Mutations in a minibinder against a phage protein from Liquorilactobacillus hordei

The target was a phage protein from Liquorilactobacillus hordei, or possibly one domain of it. The site was a largely helical surface on which leucines, alanines and other nonpolar residues lay among polar and charged ones. All structures and outcomes described here were computed, and none was checked by experiment.

Target sequence: MTQNKLTDLNNHLFAELERLGDEGLAGAELAEEINRADAISNIASNVVENANLALKAAIAYDKREGADMRLPGMLETTQDSDSK

The starting design was an 82-residue minibinder that met the target through three helices, chiefly the second and third: DDDDDDDDDARRRRRARRLKERIERLLRHPGSRSPAERQKLGILYQLLELFDELAEMLELASSPGISSRVRRVVIDLFFDPQ

A model of the two together, with the target as the first chain:
């Protein structure tokens, strides 16, 4: 019901791939399955796009962190920075 | 030397990739297909691309050398229903 996990989405995508790809599907059943697959595709596209954004943000943060590792600035002023 | 230690998930991905390649060929040869058949092929292709993207994300969590931040994001997305 509240299936927010990507593993659940993955299972739904595979099940729909099997149903829509069934060569015996025709007529009204095919039209209905096309509509279902389209709805699933729209939802999945949004979920995957959001997941990709989160991953890209995490990767960009890592690259920035790695680039700053060359600077020994964190070692330069170790006296109390909380002294203002 | 394990060429295939991942069981059903790896087999599903390989099957999906072969299906995707077949659909790409069919889309290049629209031939005598009806509009409904072409729509079916187009949607199948979209679903397969999304399946591939999910598989790549999950594989990223298992990749050596990724940061704990990236691994945490993937784990949260796949296994933590938030």

Each round mutated the best design so far and was judged against it. Mutations always refer to the binder.

(1) K40W with Q82S rendered the binder less potent in the prediction. In helix 2, Trp40 reproduced the contacts of Lys40, lying against target Leu20, Leu30 and Ile34 and hydrogen bonding to the Leu20 backbone. At the previously free terminus, Ser82 only grazed target Gln3. The larger ring thus found no new partner, while binder Leu44 lost target Gly21 and binder Met57 lost target Val48. Neither mutation could be blamed alone, and both were discarded.

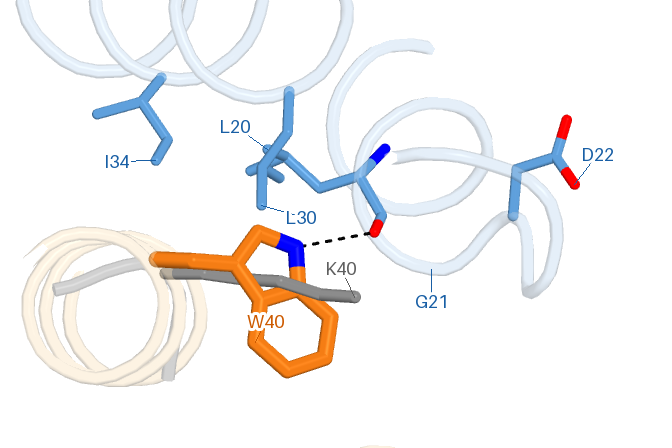
K40W beside target Leu20, Leu30 and Ile34, with the old side chain in gray, the new one in orange and target residues in blue. Only one of the repeated predictions is pictured each time, with dashes for its possible hydrogen bonds; the description keeps to bonds found in a majority of the models.

(2) P81G was predicted to be roughly binding-neutral. Pro81, in the binder's tail, had only brushed target Lys5, and glycine made no lasting contact. The hydrogen bond from binder Lys40 to target Leu20 also disappeared, which suggested that neither interaction mattered much. The starting design was retained.

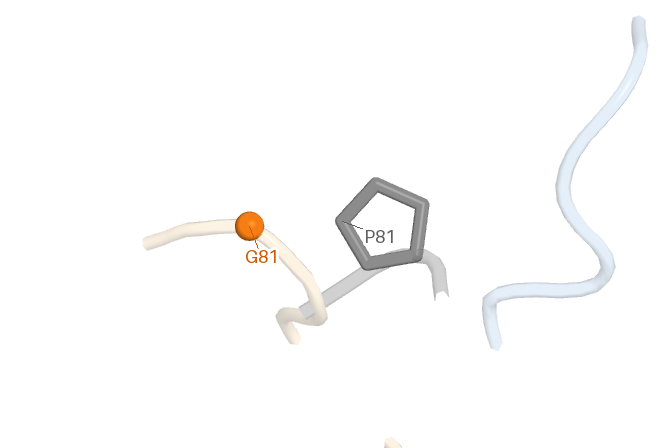
P81G, with the old binder laid onto the new pose and no target residue close enough to be drawn.

(3) One would expect the L48R variant to bind the target more weakly. Leu48 in helix 2 had rested on target Leu17, which arginine scarcely reached, and a charged group was probably a poor neighbour for that nonpolar side chain. Binder Arg12 and Met57 also lost their packing with target Phe14 and Val48, respectively, although binder Val73 gained target Ala58. Leucine was kept.

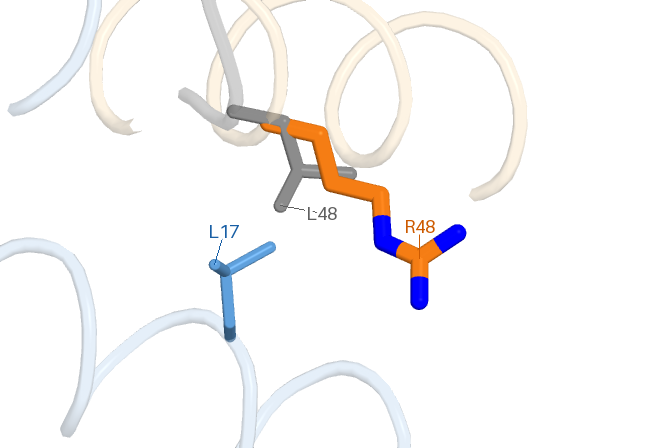
L48R beside target Leu17.

(4) What V73D did, in the model, was reduce binding. Val73 in helix 3 had covered target Leu55, whereas aspartate held no stable contact, presumably because a carboxylate is costly to bury against leucine. The helix appeared to shift: binder Val70 and Phe78 found new partners, but binder Leu77 lost its packing on target Leu6 and Ala51 and its backbone hydrogen bond with Leu6. The mutation was dropped.

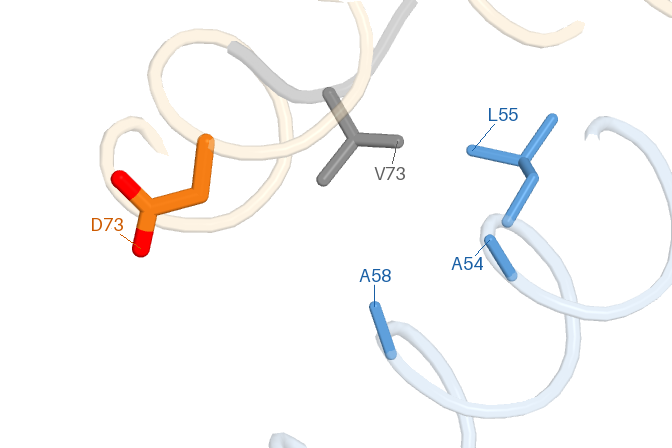
V73D near target Ala54, Leu55 and Ala58.

(5) R25Y with L44M rendered the binder more potent in the prediction. Position 25 in helix 1 had no persistent target contact as either residue. Met44 in helix 2 met the same target residues as leucine had, Leu17, Leu20 and Gly21, and binder Arg15 gained packing on target Phe14. Flexible, nonpolar methionine was a plausible match for this patch, but the contacts did not clearly explain the gain. Both mutations were carried forward.

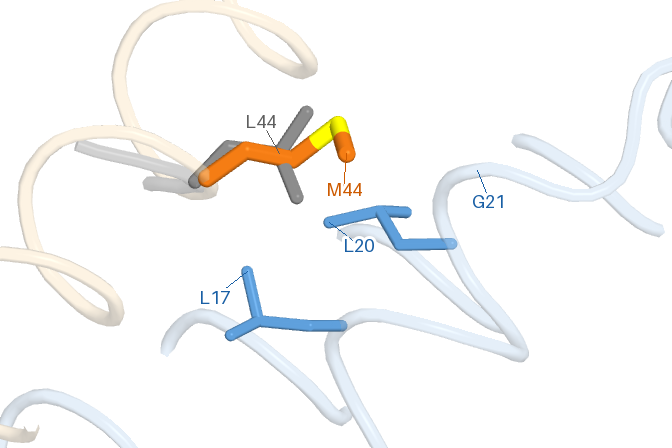
L44M against target Leu17, Leu20 and Gly21.

(6) L19M with F78L was a predicted loss for binding. In helix 1, Leu19 had barely reached target Leu17, while Met19 packed on both Leu17 and Phe14. In helix 3, Leu78 kept target Leu6 but gave up the packing and hydrogen bond with Thr7, bonding instead to the Lys5 backbone. Binder Leu77 lost its hydrogen bond with target Leu6, and binder Ile43 lost target Leu20 and Asp38. These losses may have outweighed the new packing, and the pair was rejected.

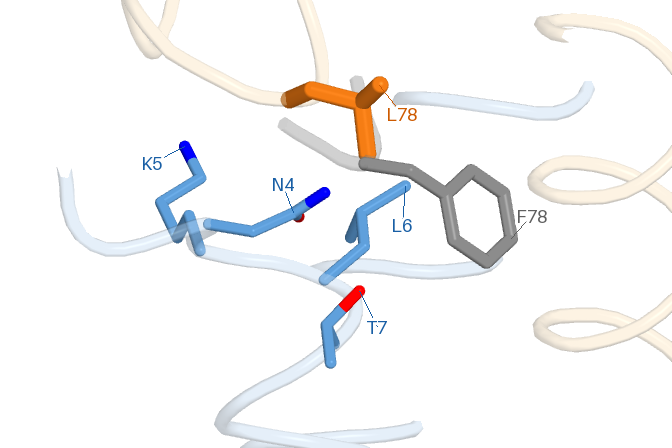
F78L beside target Lys5, Leu6 and Thr7.

(7) One would expect the F51L variant to bind the target far more tightly. In the best design so far, Phe51 in the middle of helix 2 had packed only on target Asn10; leucine reached Asn10, Leu13 and Phe14. The smaller, branched side chain probably settled into a space that the rigid ring fitted poorly. Binder Ile43 also gained target Ile34. The improvement came even though binder Arg15 lost its packing on target Phe14 and its salt bridge with Glu18. F51L was carried forward.

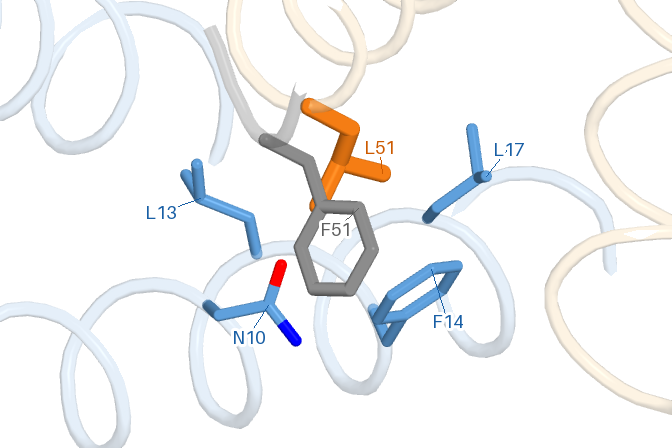
F51L among target Asn10, Leu13, Phe14 and Leu17.

(8) What E53I and F78Y together did was sharply reduce predicted binding. Ile53 in helix 2 touched target Val48 just as glutamate had, so the added hydrophobicity brought no new partner. Tyr78 packed on target Leu6 and Thr7 but lacked the backbone hydrogen bond that Phe78 had made with Thr7. These modest differences did not account for so large a decline. Neither mutation was kept.

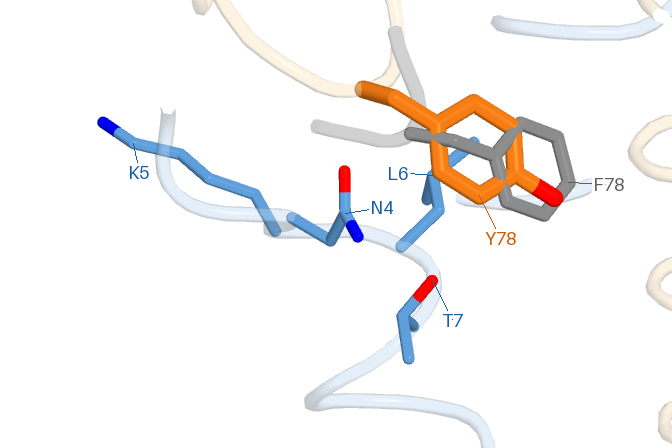
F78Y near target Lys5, Leu6 and Thr7, with the old binder laid onto the new pose.

(9) L54Q with F78Y rendered the binder much less potent in the prediction. Leu54 in helix 2 had nestled among target Leu6, Leu9, Asn10 and Val48, of which glutamine retained only Leu6 and Val48. A polar amide seemed ill suited to this mostly nonpolar pocket. Tyr78 again lacked the bond to target Thr7, and binder Ile43, Met44 and Val74 each lost a contact. The pair was discarded.

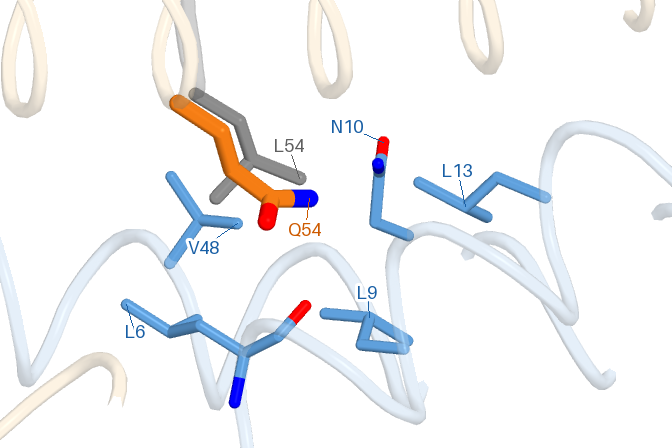
L54Q among target Leu6, Leu9, Asn10 and Val48.

(10) F78G was a large predicted loss for binding. Removing the ring abolished this position's packing on target Leu6. The glycine backbone bonded to target Lys5 and Leu6 in place of Thr7, and binder Leu77 lost its own bond with Leu6. Binder Leu77 also gained target Leu55 as binder Val74 lost it. Backbone bonds apparently could not replace nonpolar bulk, and Phe78 stayed.

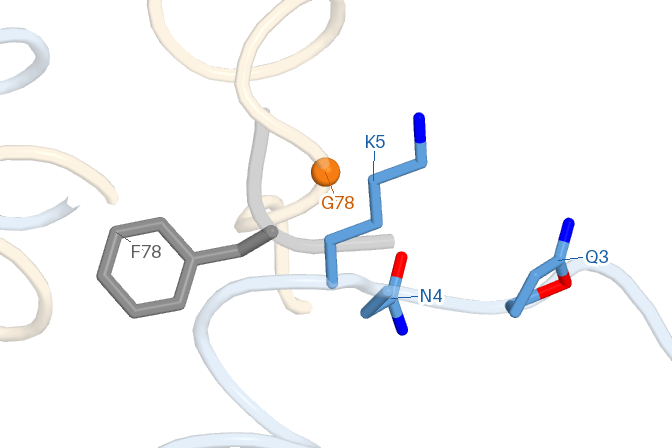
F78G near target Gln3, Asn4 and Lys5, with the old binder laid onto the new pose.

(11) One would expect the variant with F78Y alone to bind the target more weakly. Tyrosine still lay on target Leu6 but again lacked the Thr7 backbone bond, perhaps because accommodating the hydroxyl displaced the residue. Binder Ile43 and Met44 lost target Leu20 and Gly21, respectively, while binder Lys40 regained its bond to Leu20. The decline was milder than in rounds 8 and 9, implying that E53I and L54Q had each added harm. The mutation was not adopted.

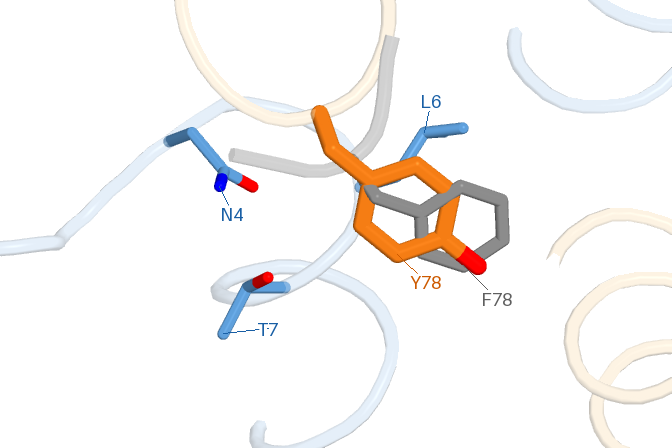
F78Y beside target Asn4, Leu6 and Thr7.

(12) What L47F did was leave predicted binding about as it was. Leu47 in helix 2 had contacted target Glu16, Leu17 and Ser41. Phenylalanine exchanged Leu17 for Leu13, Ala37 and Ile40, so there seemed to be room for a ring, although the wider reach brought no evident benefit. Leu47 was retained.

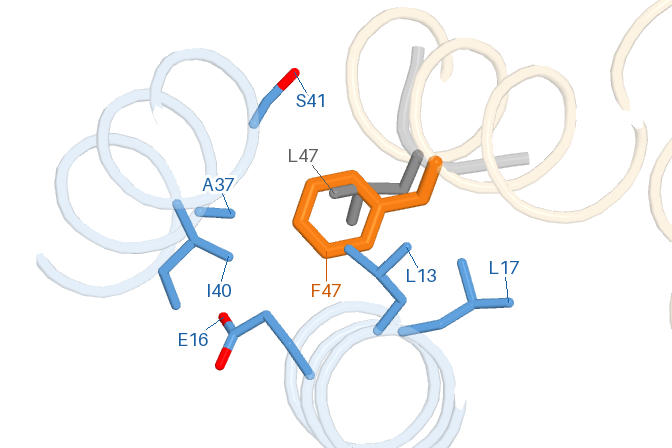
L47F among target Leu13, Glu16, Leu17, Ala37, Ile40 and Ser41.

(13) R13F with L51F rendered the binder far less potent in the prediction. Arg13 in helix 1 had only skimmed target Phe14, and its replacement made no consistent contact. The restored Phe51 touched target Asn10 and Phe14 but missed Leu13, and binder Met44 lost target Gly21. Given round 7, the reversion was the likelier cause, though R13F may have contributed. Both were rejected.

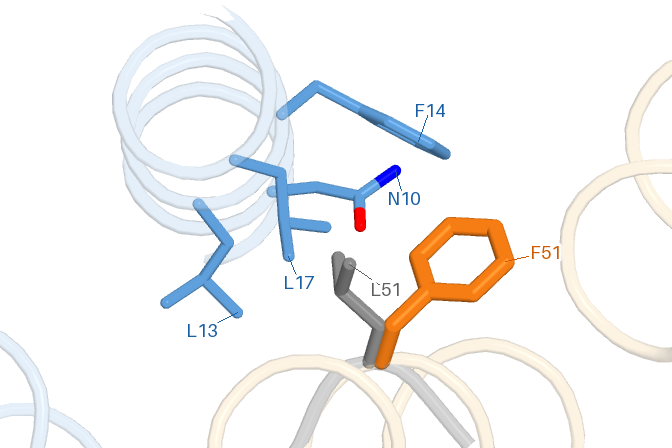
L51F among target Asn10, Leu13, Phe14 and Leu17.

(14) M44L was essentially binding-neutral in the model. Leucine kept target Leu17 and Leu20 and lost only Gly21, so either nonpolar side chain appeared adequate. This argued against crediting the gain in round 5 to methionine alone. Met44 remained in place.

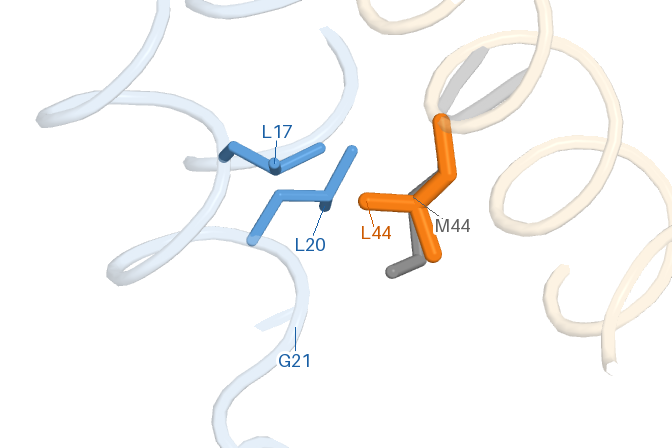
M44L against target Leu17, Leu20 and Gly21.

(15) One would expect the variant with R12Y and D80E to bind the target more weakly. Arg12 in helix 1 had packed on target Phe14 and hydrogen bonded to Asn11, and tyrosine preserved only the packing. In the tail, Glu80 brushed target Asn4 and Lys5, where aspartate had made no stable contact. Binder Glu53 gained a hydrogen bond to target Asn52, and binder Arg69 gained packing on target Asp62. The lost Asn11 bond was a possible cause, but the mutations were not separated, and both were dropped.

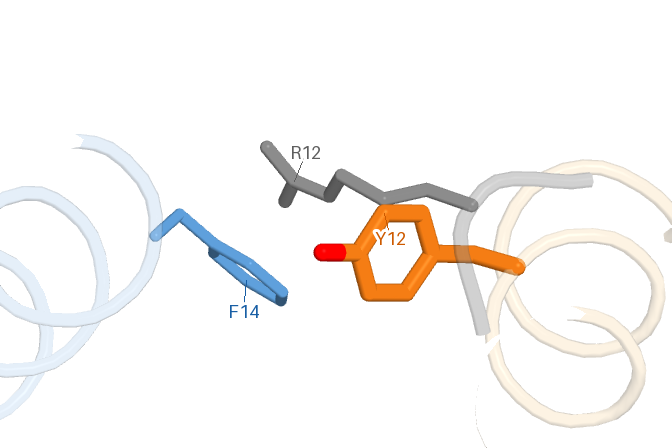
R12Y beside target Phe14, with the old binder laid onto the new pose.

(16) What R12E and M57I together did was reduce predicted binding. Glu12 lost the bond to target Asn11 and hardly met Phe14. Met57 in helix 2 had spanned target Ala51, Asn52 and Leu55, whereas the shorter, branched isoleucine reached only Leu55. Binder Ile43 and Val74 also lost target Ile34 and Leu55, respectively. Either shortened side chain could have been responsible, and neither was kept.

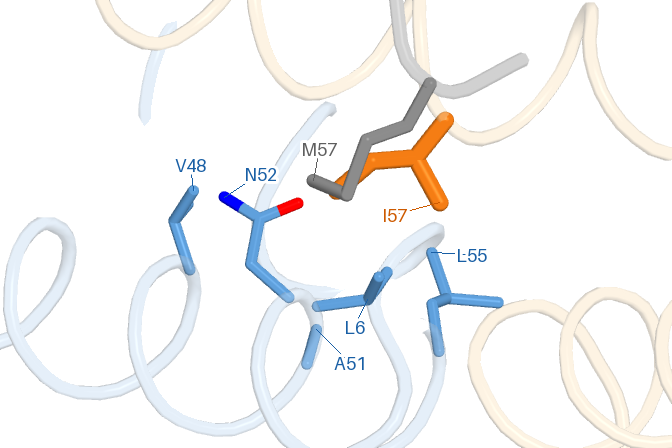
M57I near target Val48, Ala51, Asn52 and Leu55.

(17) L48D rendered the binder much less potent in the prediction. Like arginine in round 3, aspartate made only glancing contact with target Leu17. Since both charges were unfavorable, the position probably needed nonpolar character, and the short aspartate may have fared worse because it held its charge closer to the interface. Leu48 stayed.

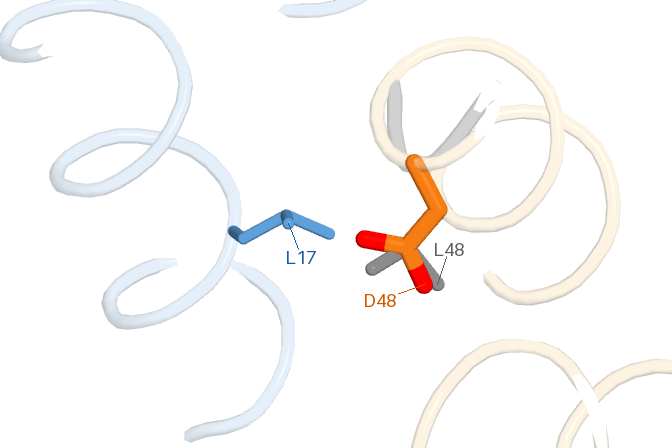
L48D beside target Leu17.

(18) I43V was predicted to be about binding-neutral. Valine in helix 2 kept target Ala37 and Asp38 but no longer reached Leu20 or Ile34, and binder Met44 lost target Gly21. This end of the interface seemed to tolerate a slightly smaller nonpolar residue. The mutation was not carried forward.

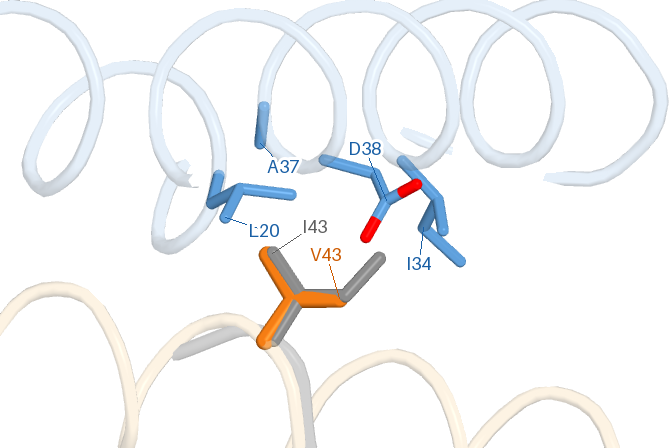
I43V near target Leu20, Ile34, Ala37 and Asp38.

The best design overall was that of round 7, carrying R25Y, L44M and F51L. It had a confidently modelled interface and was predicted to bind far better than the start.

Final sequence: DDDDDDDDDARRRRRARRLKERIEYLLRHPGSRSPAERQKLGIMYQLLELLDELAEMLELASSPGISSRVRRVVIDLFFDPQ

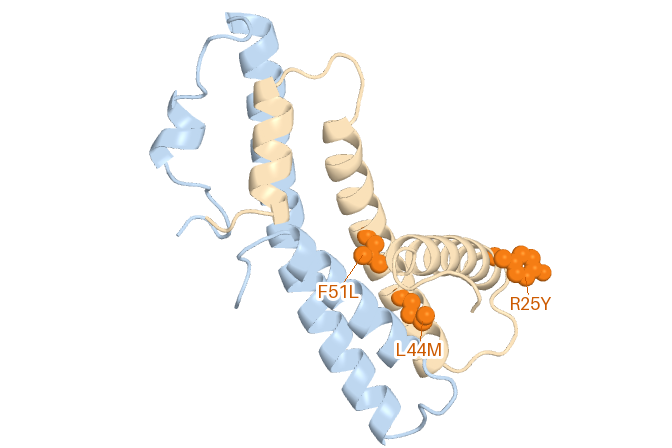
The final complex, with the target in pale blue, the binder in pale orange and the side chains that differ from the start as orange spheres.

Taken together, the predictions favored a nonpolar face on binder helices 2 and 3, with side chains matched in shape to the target. Helix 2 did best with Leu51 against target Asn10, Leu13 and Phe14, Leu48 on target Leu17, and Leu54 in the pocket formed by target Leu6, Leu9, Asn10 and Val48. Helix 3 did best with Val73 on target Leu55 and Phe78 on target Leu6, where binder Leu77 and Phe78 also made backbone hydrogen bonds to target Leu6 and Thr7. The long side chains of binder Arg12 and Met57 and the polar Glu53 appeared worth keeping, though the evidence came only from paired mutations. Binder positions 43, 44 and 47 accepted the nonpolar alternatives tried, and extra contacts alone did not ensure better predicted binding. The models disfavored charge at binder position 48, aspartate at 73, phenylalanine at 51, glycine or tyrosine at 78 and, less directly, glutamine at 54.